Researcher: The target is a TrmB N-terminal domain-containing transcription regulator from Collinsella, possibly just one domain of it: MALPLMKSDIGLTDDQQRVYDLLNAVRPMAVGEILKEVDFSRSKLTKILQQLVSLGVVETSGVARGTKYRRLA

The starting nanobody is: QVQLVESGGGLVQAGASLRLSCAASGSLSTVRILVEGWYRQAPGKQRELVAAIIVEEGTINYADSVKGRFTISRDRAKNMVYLQMNSLKPEDTAVYYCNFVTERRGRIFVSWGQGTQVTVSS

Predicted starting complex, target first:
Amino acid sequence: MALPLMKSDIGLTDDQQRVYDLLNAVRPMAVGEILKEVDFSRSKLTKILQQLVSLGVVETSGVARGTKYRRLA
Amino acid sequence: QVQLVESGGGLVQAGASLRLSCAASGSLSTVRILVEGWYRQAPGKQRELVAAIIVEEGTINYADSVKGRFTISRDRAKNMVYLQMNSLKPEDTAVYYCNFVTERRGRIFVSWGQGTQVTVSS
Repeated sequence: MALPLMKSDIGLTDDQQRVYDLLNAVRPMAVGEILKEVDFSRSKLTKILQQLVSLGVVETSGVARGTKYRRLA
Repeated sequence: QVQLVESGGGLVQAGASLRLSCAASGSLSTVRILVEGWYRQAPGKQRELVAAIIVEEGTINYADSVKGRFTISRDRAKNMVYLQMNSLKPEDTAVYYCNFVTERRGRIFVSWGQGTQVTVSS
């Protein structure tokens, strides 16, 4: 092994975990649907959703303005 | 903590095959593994999903660009995840990362490996 292991598992932040817990594993949810369940601005929620996608815990479906989100488990 | 180490990358000609491996170690007995996946990132591009196993569903998702050419698989006994890459194209050139999504006591954790370079020359 040429390089030391530099990464370890990282827990979701509290806000990320709250959004993850609200998402459906089977039925993708639109941003407006999710907004009804949180006290976040649309901007903050969208940022959290993109973070969850980049972490590999949420997938997107649909086109640009119709993007929906489902958690992967 | 869960640690992931990728291997199997290299420089190959277009049309060749490679098999990537992801070895998982650490506190595996204390977590529930939810998703095992492979992502890739080419220079100047965003990291993109290549393949993922949703463990409890048994569902496997592939990016459209690799469907029919790449196969993700797992060996539960060895804590290994593999990516078989056939009919490689120059467009597949990227650093490939494996990732695990795990759960412990209701909390979600994400682990990434350091990556392995795959270069496909024309």

Where do they meet?

Modeller: Numbering each chain sequentially, the binder's CDR3 runs alongside target residues 9 to 12, with binder Ile108 and Val110 pairing backbones with target Leu12 and Ile10. Binder Arg107 forms a salt bridge with target Asp14, while CDR1 and CDR2 reach the target's tail, Leu72 and Ala73. All structures here are predicted, and every outcome reflects a computed interface score, unconfirmed by experiment.

Researcher: The first trial combines Val35→Arg in CDR1, Ile54→Asp in CDR2 and Phe109→Tyr in CDR3. How does it fare?

Modeller: It is superior by the score and becomes the working design. Arg35 keeps valine's packing against target Leu72 and adds a salt bridge to target Glu59. Asp54 only grazes that leucine, where isoleucine packed, and Tyr109 retains target Asp9 and Gly11 but loses Ile10. The charge pair may help, though no mutation is isolated.

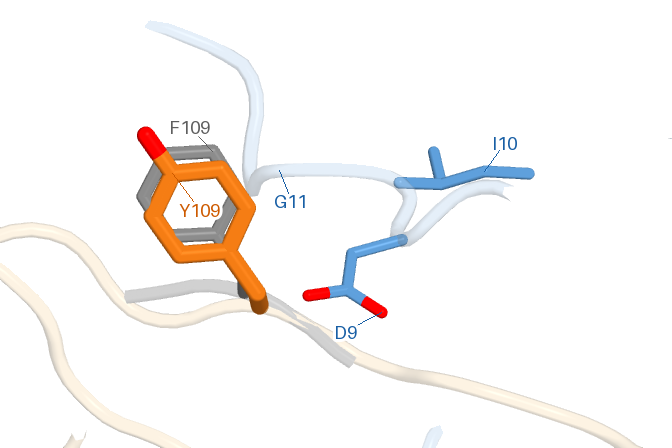
Phe109→Tyr beside target Asp9, Ile10 and Gly11, with the old side chain gray, the new one orange and target residues blue. In every panel, a dashed line is a polar contact in that particular model; the text goes by what most predictions agree on, which may be fewer bonds.

Researcher: What about Arg35→Gly, Tyr109→Met and Val110→Lys?

Modeller: Far inferior by the score. No reliable pose emerges, so the new contacts are unknown. Glycine cannot keep the salt bridge, and lysine brings charge where valine touches target Leu55; either could hurt.

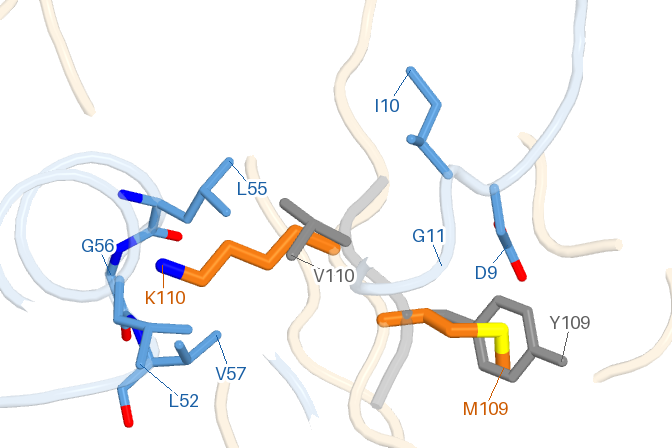
Val110→Lys and Tyr109→Met, overlaid on the earlier pose, near target Asp9, Ile10 and Leu55.

Researcher: And Asp54→Asn, Val101→Ile and Tyr109→His?

Modeller: The score rates this superior, and all three carry forward. In CDR3, the larger Ile101 keeps target Val57 and Leu72 and adds Gly56. His109 hydrogen-bonds to target Asp9, where tyrosine only packed, and regains Ile10. Asn54 remains marginal. Elsewhere, binder Glu57 gains a salt bridge to target Arg70, while binder Arg35 loses its own.

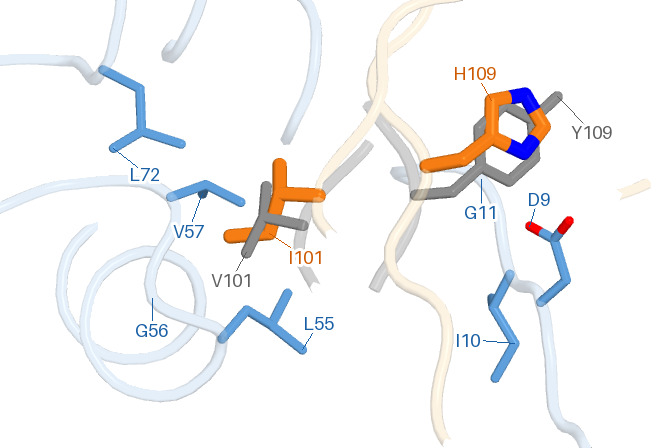
Val101→Ile and Tyr109→His with target Asp9, Ile10, Val57 and Leu72.

Researcher: What does Asn54→Asp do alone?

Modeller: It is superior by the score and joins the working design. Either residue just brushes target Leu72, so local contacts don't explain the gain. The pose shifts: binder Leu34 and Ile101 reach target Ala73, framework Arg47 bonds to the backbone of target Val53, and the bridge to target Arg70 disappears. This suggests the previous gain came from position 101, 109 or both.

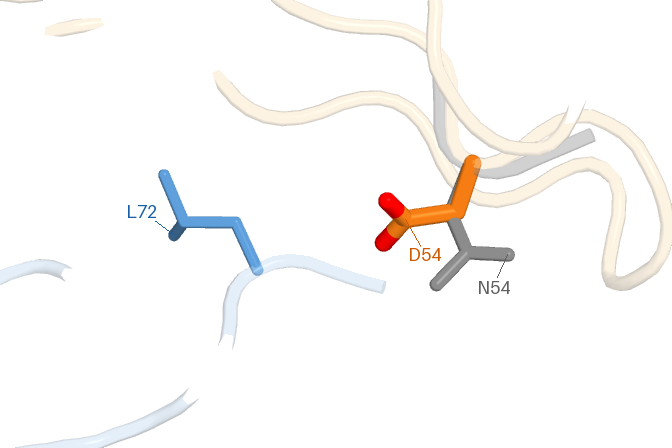
Asn54→Asp near target Leu72, with the old binder overlaid on the new pose.

Researcher: How about Arg35→Phe, Ile108→Leu and Ser111→Gly?

Modeller: That variant is far inferior by the score and cannot be placed with confidence. In the working design, Ile108 nestles against target Leu12, Gln17 and Tyr20, and Arg35 bonds to the backbone of target Leu72. Leucine's different branching may fit poorly, phenylalanine's side chain cannot donate that bond, and glycine may loosen the loop.

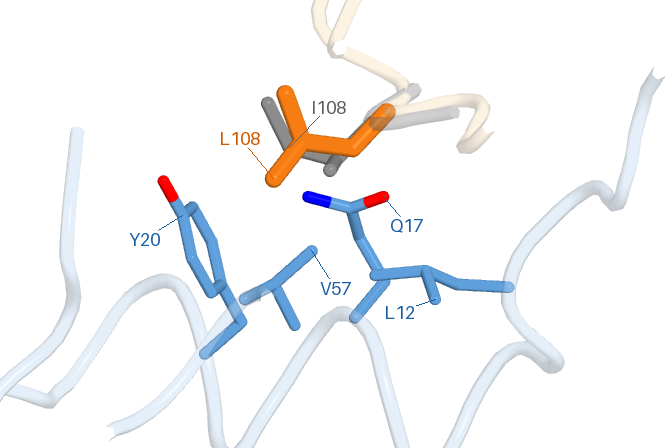
Ile108→Leu among target Leu12, Gln17, Tyr20 and Val57.

Researcher: And Ser111→Thr by itself?

Modeller: The score is essentially level, so serine stays. Threonine packs against target Ser8 and Asp9, which serine hardly reaches, but the added contact brings no evident benefit.

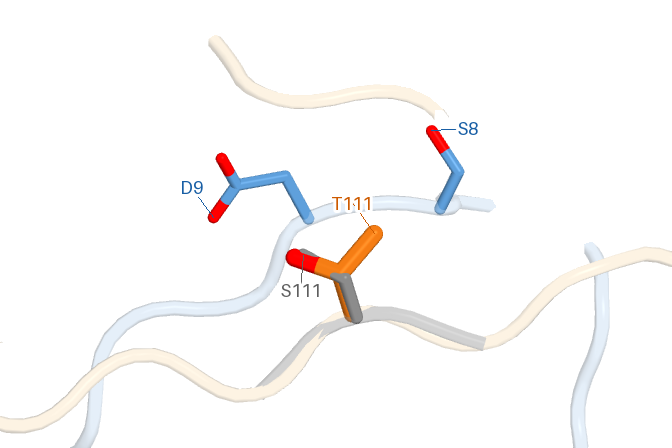
Ser111→Thr beside target Ser8 and Asp9.

Researcher: What follows from Ile101→Leu, Ile108→Thr and His109→Tyr?

Modeller: A design far inferior by the score. Leu101 keeps target Val57 but loses Leu72 and Ala73. Thr108 preserves the backbone pairing, yet trades packing on target Gln17 for a hydrogen bond, and Tyr109 gives up the bond to target Asp9. Reduced nonpolar packing plausibly contributes.

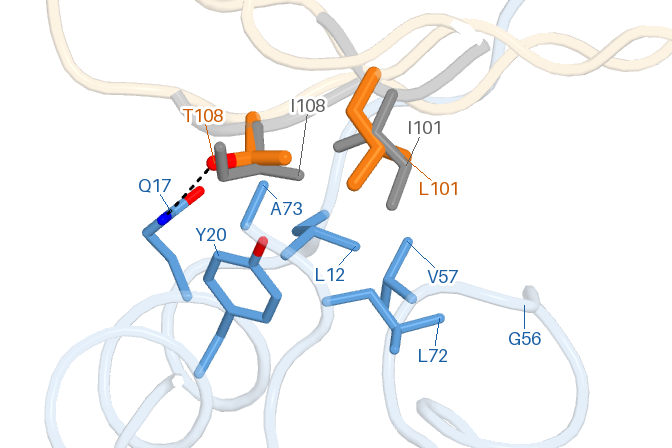
Ile108→Thr and Ile101→Leu with target Gln17, Tyr20, Val57 and Leu72.

Researcher: Suppose Ile108→Thr comes with Ile101→Ser and Arg107→Thr?

Modeller: This too is far inferior by the score. Thr108 makes the same trade, and the small, polar Ser101 scarcely meets target Val57. Thr107 loses arginine's salt bridge to target Asp14 and its bonds to the backbone of target Leu12 and Thr13, presumably being too short as well as uncharged.

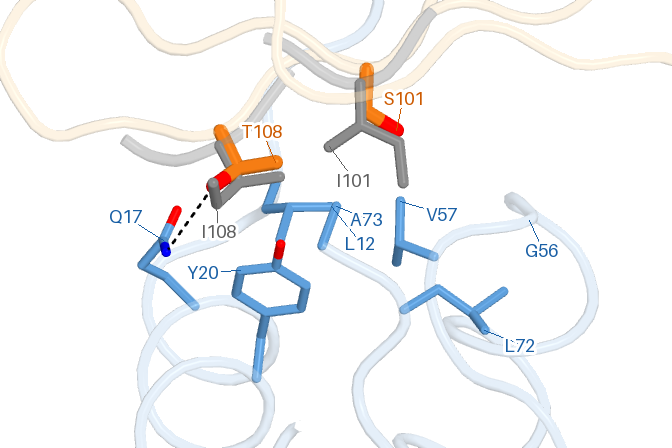
Ile108→Thr and Ile101→Ser with target Leu12, Gln17, Val57 and Ala73.

Researcher: What of Ile101→Ala, Ile108→Leu and Val110→Lys?

Modeller: By the score it is far inferior, with no dependable pose. The original residues all make hydrophobic contacts, Val110 with target Leu55 and Val57. Alanine probably leaves a gap, and lysine's charge would be costly to bury.

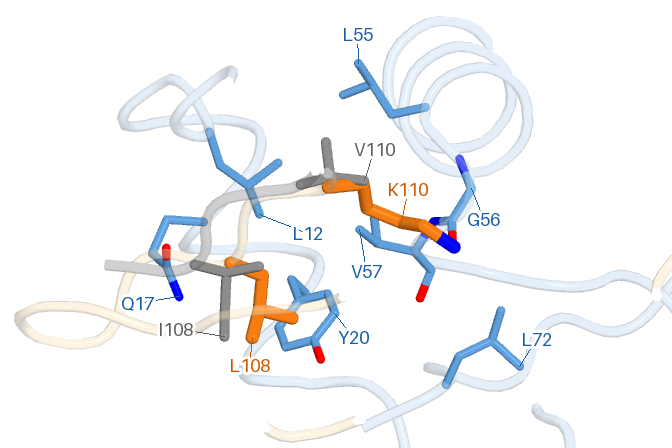
Ile108→Leu and Val110→Lys, overlaid on the earlier pose, near target Leu12, Tyr20, Leu55 and Val57.

Researcher: How does Gly106→Asp compare?

Modeller: About equal by the score, and glycine is retained. Both residues only skim target Gln17, so this CDR3 position seems to have room for a side chain without rewarding this one.

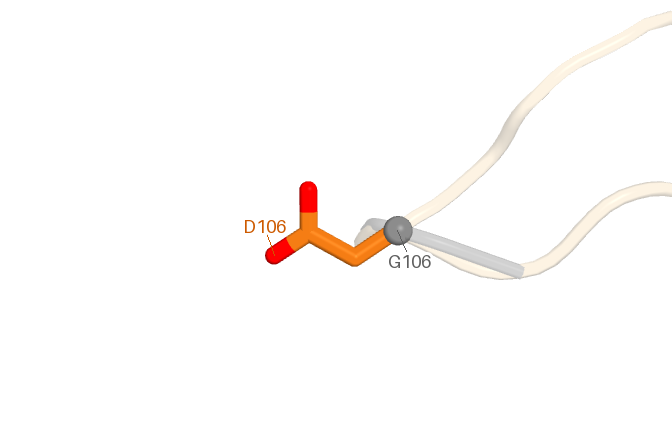
Gly106→Asp, with no target residue close enough to be drawn.

Researcher: And Arg107→Leu, His109→Arg and Ser111→His?

Modeller: The combination is far inferior by the score. Leu107 rests against target Gln17 but gives up arginine's salt bridge and hydrogen bonds. Arg109 touches only target Gly11, forming no bridge to nearby Asp9. His111 packs against that aspartate, and the pose shifts. The new packing apparently cannot replace the lost polar contacts.

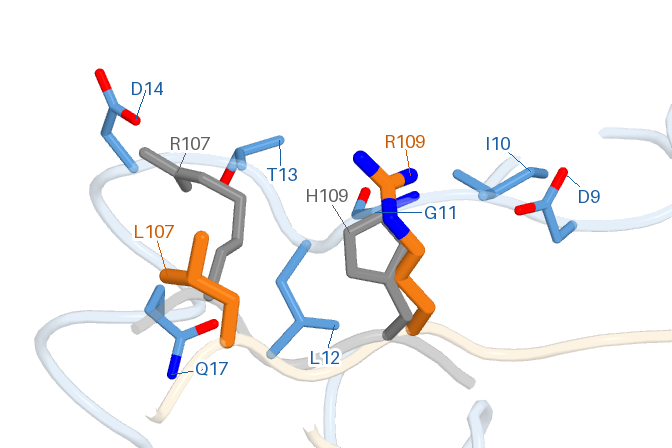
His109→Arg and Arg107→Leu along target Asp9 to Asp14 and Gln17.

Researcher: What happens with Arg35→Leu, Val110→Tyr and Ser111→Asn?

Modeller: The score marks it far inferior, and its placement is uncertain. Tyrosine may be too bulky for valine's place against target Leu55 and Val57, while leucine cannot reproduce arginine's hydrogen bond to the target's tail.

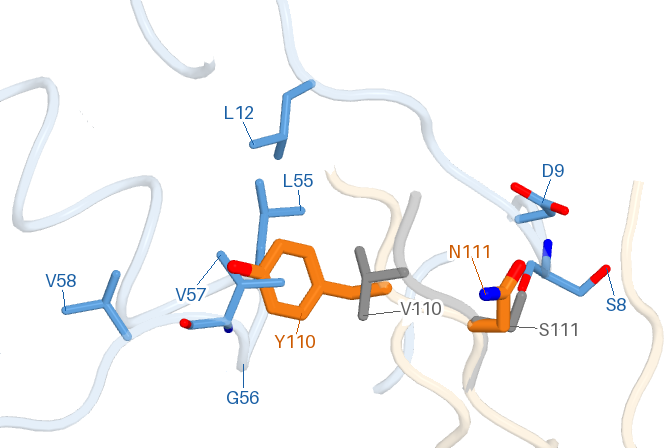
Val110→Tyr and Ser111→Asn, overlaid on the earlier pose, near target Ser8, Asp9, Leu55 and Val57.

Researcher: And with His109→Trp, Val110→Ser and Ser111→Leu?

Modeller: That is inferior by the score. Trp109 covers target Asp9 to Gly11 without histidine's hydrogen bond. Ser110 keeps the backbone pairing and bonds to the backbone of target Leu55, but loses Val57. Leu111 adds packing on target Asp9. The losses seem to outweigh these additions.

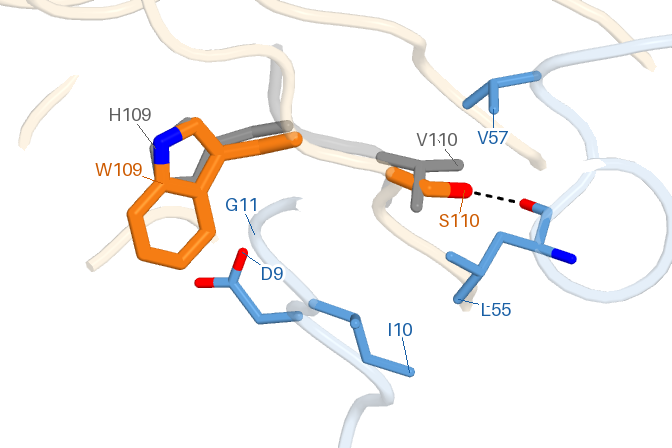
Val110→Ser and His109→Trp with target Asp9, Ile10, Leu55 and Val57.

Researcher: How do Leu34→Phe, Ile101→Val and Ile108→Trp do?

Modeller: They come out far inferior by the score, without a trustworthy pose. Earlier designs accommodate Val101, so suspicion falls more on the aromatics: tryptophan may crowd target Leu12, Gln17 and Tyr20, and phenylalanine may disturb Leu34's contact with target Ala73.

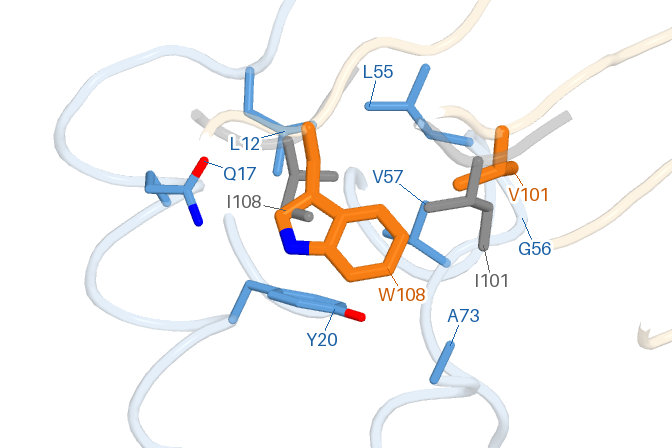
Ile108→Trp and Ile101→Val with target Leu12, Gln17, Tyr20 and Val57.

Researcher: What about Arg35→Phe, Gly106→Asp and Arg107→Thr?

Modeller: Far inferior by the score, and again the pose is unresolved. Since Asp106 is neutral alone, the likelier cause is losing one or both arginines, with their bonds to the target backbone and Arg107's bridge to target Asp14.

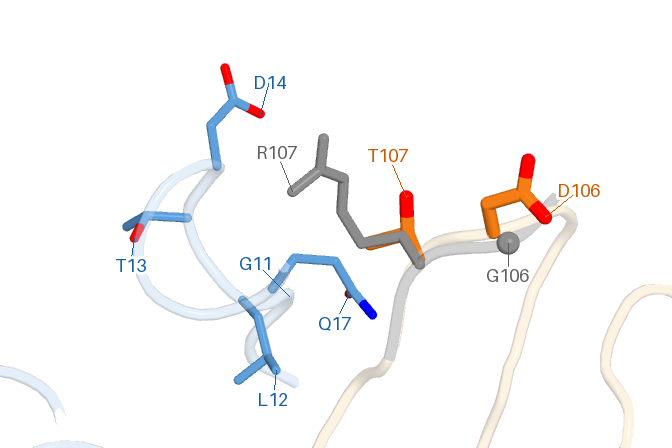
Arg107→Thr and Gly106→Asp, overlaid on the earlier pose, near target Leu12, Thr13 and Asp14.

Researcher: And Arg35→Tyr, Asp54→Ser and His109→Leu?

Modeller: This trial is inferior by the score. Tyr35 still lies against target Leu72, and Leu109 against target Asp9 to Gly11, but each lacks its predecessor's hydrogen bond. Ser54 stays peripheral. Packing alone may be a poorer match at 35 or 109, though losing Asp54 could also matter.

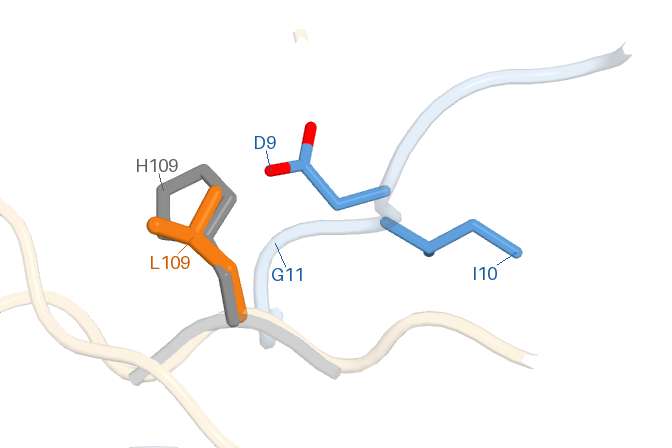
His109→Leu beside target Asp9, Ile10 and Gly11.

Researcher: Which design is best overall?

Modeller: The working design from the fourth trial, carrying Val35→Arg, Ile54→Asp, Val101→Ile and Phe109→His. It is far superior to the start by the score, with a confidently predicted interface: QVQLVESGGGLVQAGASLRLSCAASGSLSTVRILREGWYRQAPGKQRELVAAIDVEEGTINYADSVKGRFTISRDRAKNMVYLQMNSLKPEDTAVYYCNFITERRGRIHVSWGQGTQVTVSS

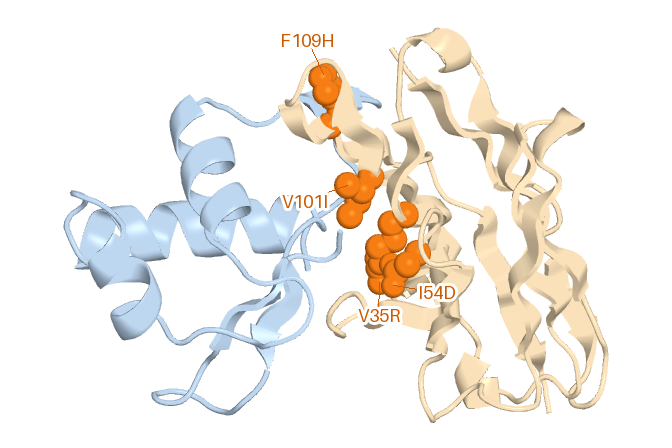
The final complex, with the target pale blue, the binder pale orange and side chains that differ from the start as orange spheres.

Researcher: So what does this target want from a binder?

Modeller: The predictions favor a binder whose residues 108, 110 and 112 pair backbones with target Leu12, Ile10 and Ser8. Around that pairing they prefer beta-branched hydrophobic side chains: Ile108 against target Leu12, Gln17 and Tyr20, Val110 against target Leu55 and Val57, and Ile101 between target Val57 and the tail.

They also favor hydrogen-bond donors: positively charged Arg107 for target Asp14 and the neighboring backbone, His109 for target Asp9, and Arg35 for the backbone of target Leu72. Aspartate is preferred to asparagine at binder position 54 for unclear reasons, while 106 tolerates aspartate and 111 threonine.

The predictions argue against replacing the binder's Arg35 or Arg107, or putting bulky, polar or differently branched residues at 101, 108 and 110. Those warnings come from combined mutations, so each position's share remains an inference.